Engineer: The target is a flavodoxin family protein from the TACK group, and the sequence may be one domain of it. The binder is a nanobody.
Target sequence: MKILIVYYSRSGMNEKLAKVLQENLGCEMEKIEEFEDRRGMLGFIKSGMQSVLKKRTEIKPTKYDPAYYDIVIVVSPIWAGFIPPPMRTYLYNFREKFRRLAYASVSYSGYGNSKVLSDLEHLILKKVESHLLLKENEVKSSLYHDKVGYFLENLKKLE
Starting nanobody sequence: EVQLVESGGGLVQPGGSLRLSCAASGFEVGLFGMSWVRQAPGKGLEWVSYISIAGGSTNYADSVKGRFTISRDNSKNTLYLQMNSLRAEDTASYYCARLNYFTGRASVWGQGTLVTVSS

The two are predicted to dock like this:
């Protein structure tokens, strides 16, 4: 099974998660980079508002074509219950090229938010095959190892 | 930098015990499957033991089952191999390895620690 990881991260928590998954899977990984300034309180409010409005913001060119992969694992934070604008741009641009998708996230509000999964599924018009939704406090206290293990096991079942 | 460093090897008499340590850096040891592998002088690699992500399961080669115990301490980011009832045929260089989840093959190796079991 050929896997691609595509991640967007601001604080580094989702980058950490993406690297753990990549090192376990031995797969290619794409970092989504943007041009927007999101620093400070105004940046925080902008990021939440843009996400609720389902905005797509410009991203830097990507290296990998998702059509060549059996599954793409999307790793990003969840902003106001939605996919962040840079990741939304990526997903929109390649929405007809994905074969299967999985979603992983480290967020402040936790996991199991069906709103973000529904947002993602409507955007790509495909079912998300598996998900890993973590809170920051789980990652910082090392209470997430079993959840990572179950996610990897579920991915292997798709072979 | 991702690194594994083994220690605790040495000379021990038959029937004796040793505890090997594998200190990990650059990653959380509990997030990966980990193994001990040994190489006797002039021989090929022999798999010894495995511990799963989060430590949910362990497995051992028949040659060491009941005598060796794999474990890890996530707070110290360290993998262990407790070796009891040592025999001359346990003489080898012992390596710890971090595994790829899908293939089960080593993605990172330590440098090894020598265990000599001799009268």
């Amino acid at each position: 099974m050929k896997i691609l990881i595509v991640y967007y991260s601001r604080s580094g928590m989702n980058e950490k998660l993406a690297k753990v998954l990549q090192e376990n899977l031995g797969c290619e990984m794409e970092k989504i980079e943007e041009f927007e300034d999101r620093r400070g309180m105004l940046g925080f409010i902008k990021s939440g508002m843009q996400s609720v409005l389902k905005k797509r913001t410009e991203i830097k060119p990507t290296k990998y074509d998702p059509a060549y992969y059996d599954i793409v694992i999307v790793v990003s934070p969840i902003w106001a219950g939605f996919i962040p604008p840079p990741m939304r741009t990526y997903l929109y641009n390649f929405r007809e090229k994905f074969r299967r998708l999985a979603y992983a996230s480290v967020s402040y509000s936790g996991y199991g938010n069906s709103k973000v999964l529904s947002d993602l599924e409507h955007l790509i018009l495909k079912k998300v095959e598996s998900h890993l939704l973590l809170k920051e406090n789980e990652v910082k206290s090392s209470l997430y190892h079993d959840k990572v293990g179950y996610f990897l096991e579920n991915l292997k079942k798709l072979e | 930098e991702v690194q594994l460093v083994e220690s605790g090897g040495g000379l021990v008499q038959p029937g004796g015990s040793l505890r090997l340590s594998c200190a990990a850096s650059g990653f959380e040891v509990g997030l990966f499957g980990m193994s001990w592998v040994r190489q006797a002088p002039g021989k090929g690699l022999e798999w010894v033991s495995y511990i799963s992500i989060a430590g949910g399961s362990t497995n051992y080669a028949d040659s060491v089952k009941g005598r060796f115990t794999i474990s890890r301490d996530n707070s110290k980011n360290t993998l262990y191999l407790q070796m009891n009832s040592l025999r001359a045929e346990d003489t080898a260089s012992y390596y710890c390895a971090r595994l790829n989840y899908f293939t089960g093959r080593a993605s990172v190796w330590g440098q090894g620690t020598l265990v000599t079991v001799s009268s």
How does the starting design sit?

Analyst: It lies mainly against two target helix stretches, one from Lys16 to Leu25 and one from Tyr144 to Lys156. In CDR1, Glu28 forms a salt bridge with target Lys16 and hydrogen bonds with Ser142, Tyr144 and His145. Leu31 packs among Val20, Tyr144, His145 and Val148, while Phe32 covers Glu23 and Asn24. CDR2 adds lighter contacts through Ile53 and Ala54. In CDR3, Arg98 pairs with Glu23, Asn100 hydrogen-bonds to the backbone of Leu25, Tyr101 lies along Asn24, Leu152, Glu153 and Lys156, and Phe102 reaches Met1, Ile3 and Leu25.

Structures and outcomes here all come from computation on modelled interfaces; nothing has been measured. Numbering runs sequentially along each chain, not by an antibody scheme. Each variant is built on the best design so far, and its mutations are kept only if it ranks better.

Engineer: I'd welcome your opinion on whether glutamate 28 to leucine with leucine 31 to methionine, both in CDR1, pushes the affinity up or down.

Analyst: Down, and by a large margin in the prediction. Leu28 loses the salt bridge with target Lys16 and keeps only faint contact with Ser142 and Tyr144. Met31 holds most of the old packing but lets go of Val148. The likeliest reason is that leucine has no charge to offer the lysine, though the pair isn't separated.

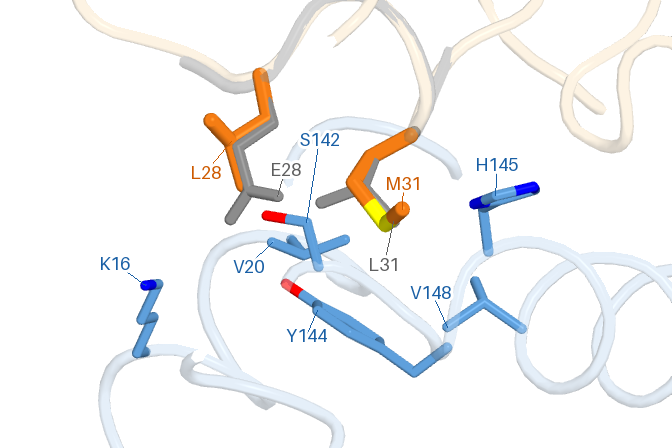
Close-up of leucine 31 to methionine and glutamate 28 to leucine, with the old side chains gray, the new ones orange and target residues, including Lys16, Tyr144 and Val148, blue. Throughout, dashed lines are the polar contacts of just the one model drawn; the discussion ignores those that don't recur across predictions.

Engineer: Can the variant with leucine 31 to tryptophan and phenylalanine 32 to leucine out-bind the best design so far?

Analyst: No, it is predicted to fall far short. Leu31 sat among Val20, Tyr144, His145 and Val148 on the target, and Phe32 against Glu23 and Asn24. With both changed, the model can't place the binder reliably, so no new contacts can be trusted. Tryptophan may simply be too bulky for the space leucine filled, but the loss of Phe32's ring could matter as well.

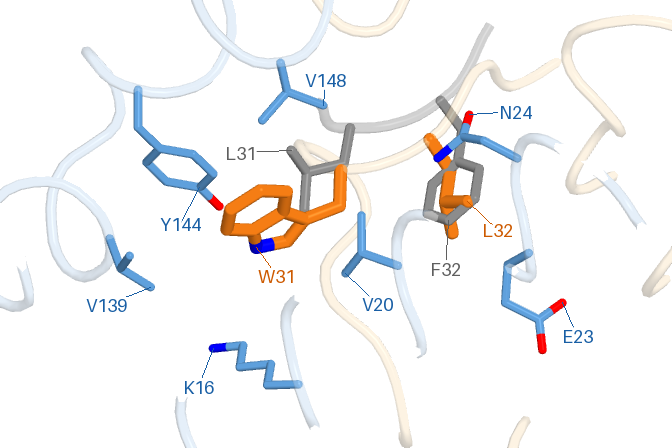
Close-up of leucine 31 to tryptophan and phenylalanine 32 to leucine, with target residues including Val20, Glu23, Asn24 and Tyr144.

Engineer: I'm tempted to drop phenylalanine 27 to methionine with leucine 99 to asparagine from the panel. Would that mean missing a better binder?

Analyst: No, drop it; binding is predicted to decline. Phe27 in CDR1 only grazes target Glu23, and Leu99 in CDR3 only grazes Asn24. Their replacements make no lasting contact at all. Such slight losses don't really explain the result.

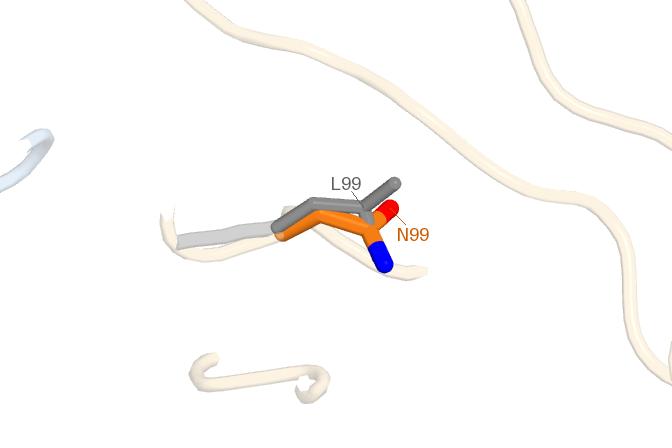
Close-up of leucine 99 to asparagine, where no target residue is near enough to be drawn.

Engineer: Does glutamate 28 to arginine, together with tyrosine 101 to tryptophan, leave the binding affinity intact?

Analyst: No, the predicted affinity drops sharply. Glu28 was paired with target Lys16, and Tyr101 in CDR3 packed along Asn24, Leu152, Glu153 and Lys156. The variant has no dependable bound pose. Arginine would bring a positive charge towards a lysine, which probably repels, but the larger Trp101 can't be cleared of blame.

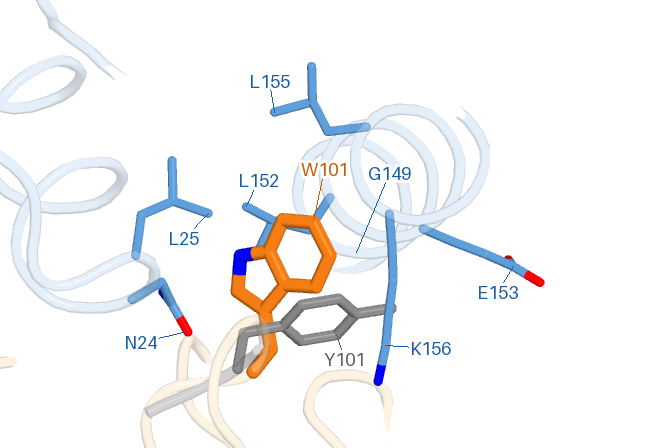
Close-up of tyrosine 101 to tryptophan, with the variant laid onto the earlier design's pose beside target residues including Asn24, Leu152, Glu153 and Lys156.

Engineer: Predict the outcome of glutamate 28 to isoleucine plus leucine 99 to phenylalanine on complex formation with the target.

Analyst: Complex formation is predicted to be strongly disfavoured. Isoleucine, like leucine, can't form Glu28's salt bridge with Lys16 or its side-chain hydrogen bonds, and that is the probable weak point. Leu99 had little contact to lose, but phenylalanine there is untested alone. The modelled pose is again unreliable.

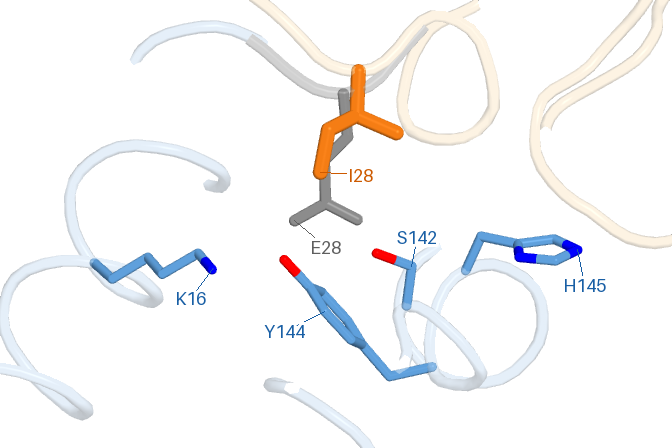
Close-up of glutamate 28 to isoleucine, with target residues Lys16, Ser142, Tyr144 and His145.

Engineer: I'd welcome your opinion on arginine 98 to alanine with leucine 99 to proline, side by side in CDR3. Does the pair push affinity up or down?

Analyst: Down, again by a large predicted margin. Arg98 carried a salt bridge to target Glu23 and packed against it; Leu99 only brushed Asn24. Alanine has no charge to answer the glutamate, which probably hurts. Proline also stiffens the loop, so the blame may be shared. The model finds no pose worth trusting.

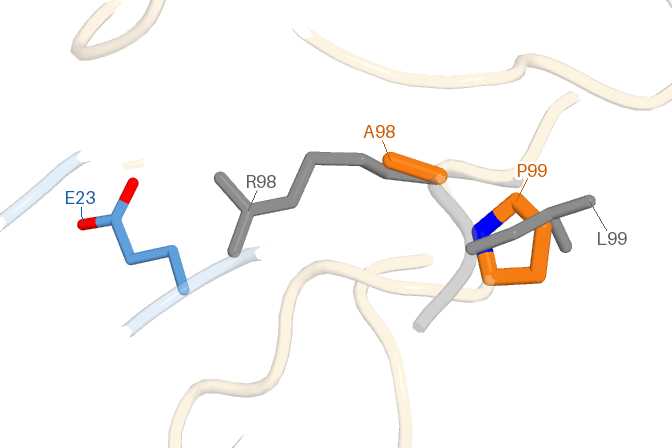
Close-up of leucine 99 to proline and arginine 98 to alanine, with the variant laid onto the earlier design's pose beside target Glu23.

Engineer: Can the variant with glycine 30 to leucine and arginine 98 to lysine out-bind the best design so far? Lysine at least keeps the positive charge.

Analyst: No, it is predicted to be far weaker. Keeping the charge opposite Glu23 isn't enough to rescue this pair. Gly30, in CDR1, lightly touches target His145, and leucine puts a much larger side chain there. Without a reliable pose, the contacts can't say which mutation does the damage.

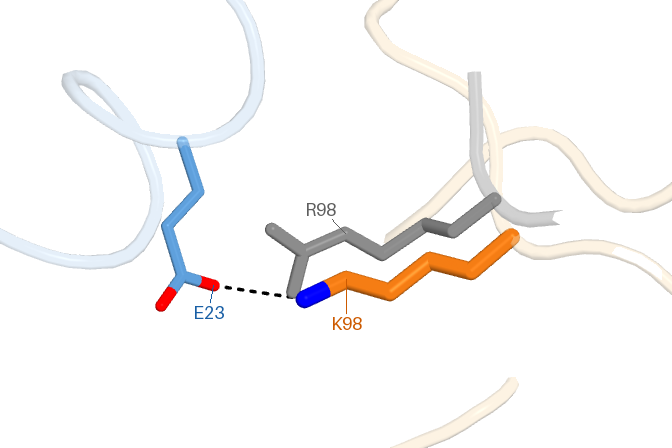
Close-up of arginine 98 to lysine, with target residue Glu23.

Engineer: I'm tempted to drop leucine 31 to tyrosine with phenylalanine 102 to tryptophan. Would that mean missing a better binder?

Analyst: No, drop it; the predicted binding is worse. That is surprising at first, because Tyr31 keeps all of Leu31's contacts and Trp102 keeps Phe102's, adding backbone hydrogen bonds to target Asn24 and Lys156. The cost appears elsewhere: Glu28 loses hydrogen bonds to Ser142 and Tyr144, and Tyr101 loses one to the backbone of Glu153. Those losses may outweigh the gains.

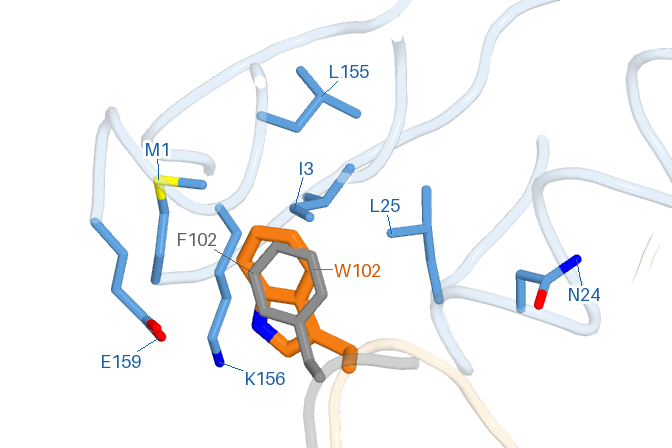
Close-up of phenylalanine 102 to tryptophan, with target residues including Met1, Ile3, Asn24 and Lys156.

Engineer: Does tyrosine 101 to serine, together with phenylalanine 102 to leucine, leave the binding affinity intact?

Analyst: No, the predicted affinity actually increases, so both mutations carry forward. Ser101 keeps the backbone pairing with target Asn24, adds a hydrogen bond to it and still packs on Leu152, but gives up Glu153 and Lys156. Leu102 retains only Met1 and Lys156. Fewer contacts yet a better ranking: the contacts don't explain it, though smaller side chains may suit this end of CDR3.

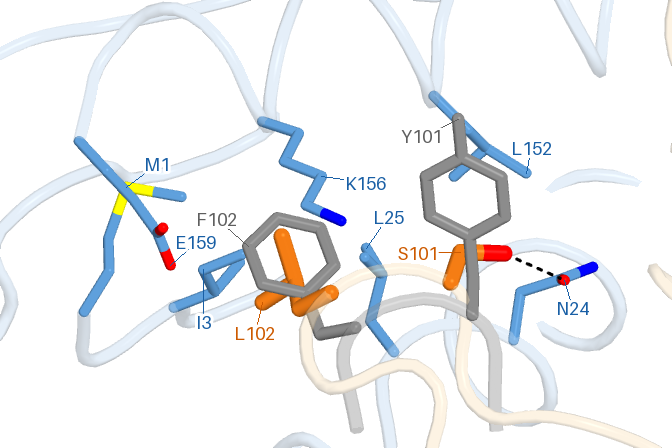
Close-up of phenylalanine 102 to leucine and tyrosine 101 to serine, with target residues including Met1, Asn24, Leu152 and Lys156.

Engineer: With Ser101 and Leu102 in place, predict the outcome of glycine 55 to histidine plus arginine 98 to tyrosine on complex formation.

Analyst: Complex formation is predicted to be strongly disfavoured. Gly55, in CDR2, gives a backbone hydrogen bond to target Asp146, and Arg98 holds its salt bridge with Glu23. Tyrosine can't supply that positive charge, a likely reason for the fall. The pose is too uncertain to judge what His55 does.

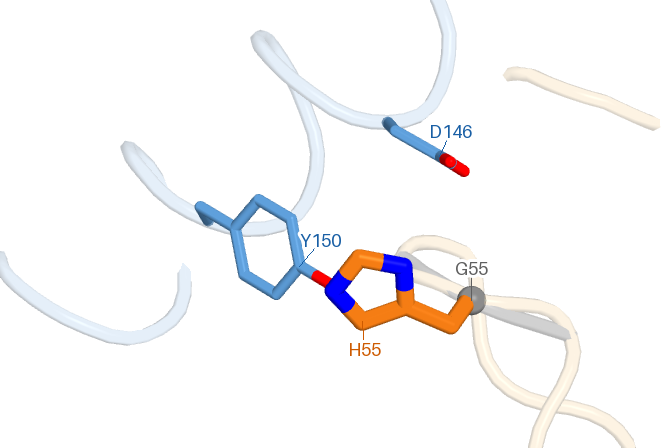
Close-up of glycine 55 to histidine, with the variant laid onto the earlier design's pose beside target residues Asp146 and Tyr150.

Engineer: I'd welcome your opinion on serine 101 to threonine with leucine 102 to phenylalanine. Up or down?

Analyst: Down, by the prediction. Phe102 regains the starting design's broad contact with Met1, Ile3, Leu25 and Lys156 on the target. Thr101 keeps its hydrogen bonds with Asn24 and gains a backbone one to Lys156, but stops packing on Leu152. More contact again fails to mean better predicted binding, and the larger side chains may fit less comfortably. Ser101 and Leu102 stay.

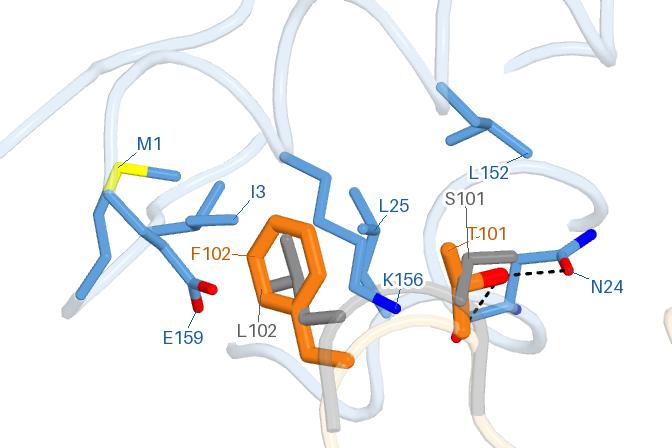
Close-up of leucine 102 to phenylalanine and serine 101 to threonine, with target residues including Met1, Ile3, Asn24 and Leu152.

Engineer: Can the variant with glycine 30 to asparagine and asparagine 100 to serine out-bind the best design so far?

Analyst: No, it is predicted to fall a long way short. Asn100, in CDR3, hydrogen-bonds through its side chain to the backbone of target Leu25 and packs on that residue. Gly30 barely meets His145. Once both change, the pose is no longer credible. Serine is polar too, so polarity alone doesn't account for the loss.

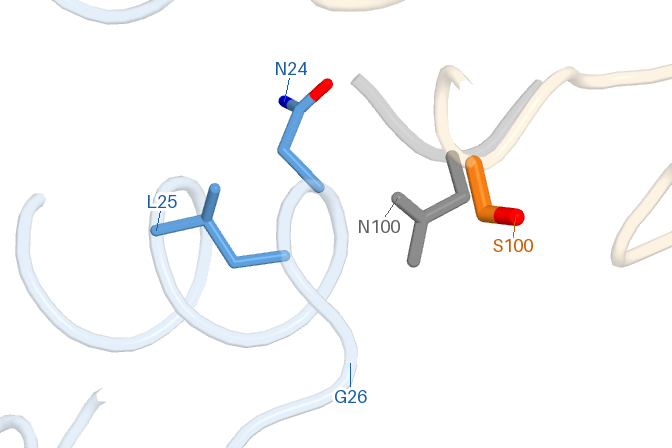
Close-up of asparagine 100 to serine, with the variant laid onto the earlier design's pose beside target residues Asn24, Leu25 and Gly26.

Engineer: I'm tempted to drop phenylalanine 32 to isoleucine with asparagine 100 to leucine. Would that mean missing a better binder?

Analyst: No, drop it; predicted binding declines steeply. Phe32 packs on target Glu23 and Asn24, and isoleucine has no aromatic ring to lay there, which may be the trouble. Leu100 can't make Asn100's side-chain hydrogen bond to Leu25 either. With no trustworthy pose, the two effects stay tangled.

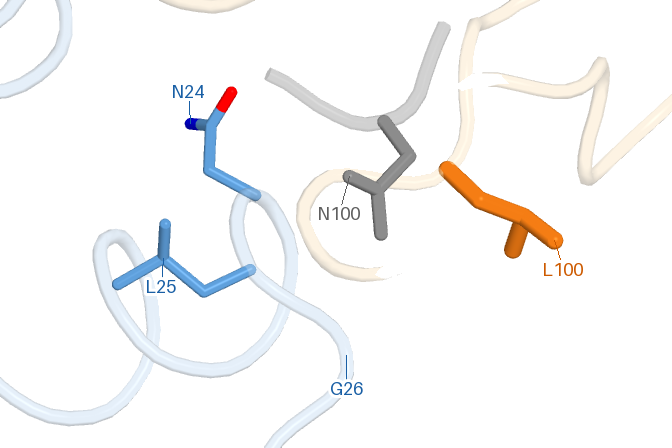
Close-up of asparagine 100 to leucine, with the variant laid onto the earlier design's pose beside target residues Asn24, Leu25 and Gly26.

Engineer: Does glycine 55 to arginine, together with asparagine 100 to tyrosine, leave the binding affinity intact?

Analyst: No, the predicted affinity increases, and both mutations carry forward. Arg55 keeps the backbone hydrogen bond to target Asp146, and its long side chain now hydrogen-bonds with Tyr150 and packs on it. Tyr100 trades Asn100's contacts with Leu25 for packing on Gly26, while Leu102 loses Met1. The new reach to Tyr150 probably helps, but the pair was only tried together.

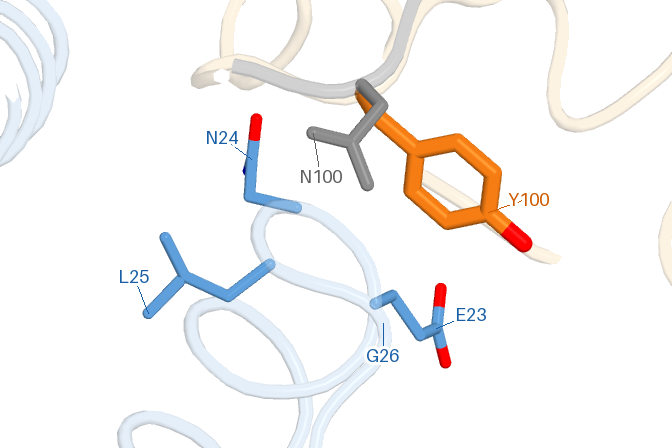
Close-up of asparagine 100 to tyrosine, with target residues Glu23, Asn24, Leu25 and Gly26.

Engineer: On that new best design, predict the outcome of phenylalanine 32 to isoleucine plus arginine 98 to lysine.

Analyst: Complex formation is predicted to be strongly disfavoured. Phe32 still covers Glu23 and Asn24, and Arg98 still pairs with Glu23, so both mutations strike the same patch of the target. Lysine keeps the charge, so the missing aromatic ring is one plausible cause. The model offers no firm pose to settle it.

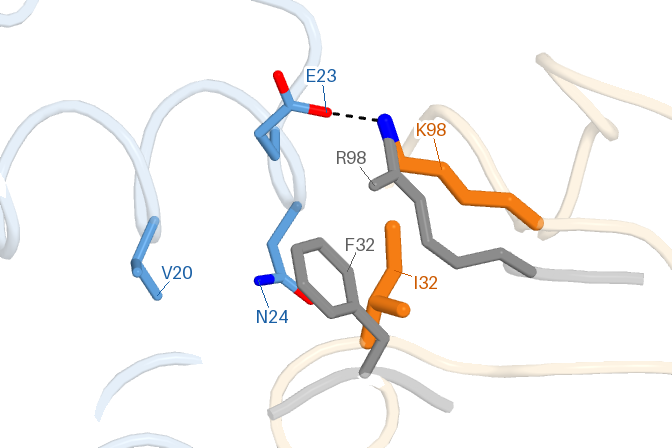
Close-up of phenylalanine 32 to isoleucine and arginine 98 to lysine, with target residues Val20, Glu23 and Asn24.

Engineer: I'd welcome your opinion on glycine 33 to proline, at the end of CDR1, with serine 101 to valine. Up or down?

Analyst: Up, by the prediction, and both are kept. Gly33 had no steady contact; Pro33 just reaches target Asn24. Val101 gives up serine's side-chain hydrogen bond to the backbone of Asn24, but keeps the backbone pairing there and the packing on Asn24 and Leu152. A greasy valine probably suits Leu152 better than serine does, though proline's share is unknown.

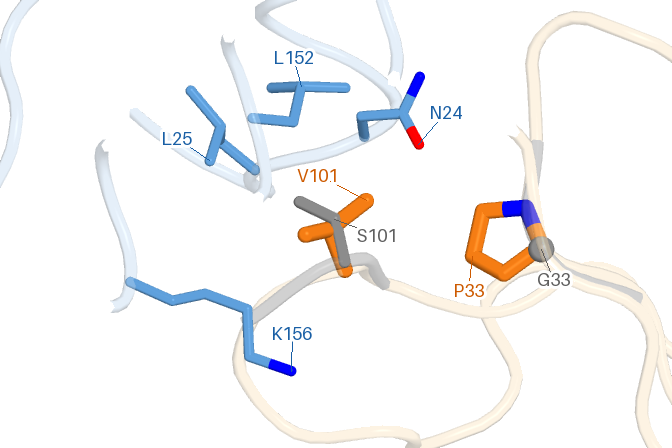
Close-up of serine 101 to valine and glycine 33 to proline, with target residues Asn24, Leu25, Leu152 and Lys156.

Engineer: That was the last variant. Which design stands, and what does this target want from a binder?

Analyst: The last variant is the best overall, predicted to be far better than the start. It carries proline 33, arginine 55, tyrosine 100, valine 101 and leucine 102.
Final nanobody sequence: EVQLVESGGGLVQPGGSLRLSCAASGFEVGLFPMSWVRQAPGKGLEWVSYISIARGSTNYADSVKGRFTISRDNSKNTLYLQMNSLRAEDTASYYCARLYVLTGRASVWGQGTLVTVSS

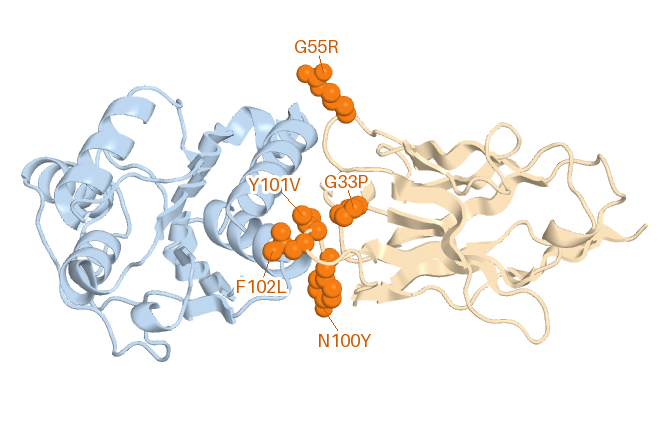
The whole final complex, with the target pale blue, the binder pale orange and the side chains that differ from the start shown as orange spheres.

The predictions favor an acidic residue at 28, facing target Lys16: leucine, isoleucine and arginine all came with large losses. They favor arginine at 98, facing Glu23. Alanine, tyrosine and lysine all fared badly there, so positive charge alone may not be enough. Leucine at 31 and phenylalanine at 32 look worth keeping, since every variant that changed either ranked worse.

At 55, a long side chain that can both hydrogen-bond and pack on Tyr150 looks useful. At 100, tyrosine is the only replacement that came with a gain; serine and leucine did not. At 101, valine is favored, keeping the backbone pairing with Asn24 and packing on Leu152. At 102, leucine did better than the bulkier phenylalanine or tryptophan, despite touching less.

What to avoid is removing or reversing the charges at 28 and 98, or choosing a side chain just because it touches more of the target. Every variant changed two positions at once, so these lessons are leads, not proofs for single mutations. Whether any of these designs really binds remains unknown.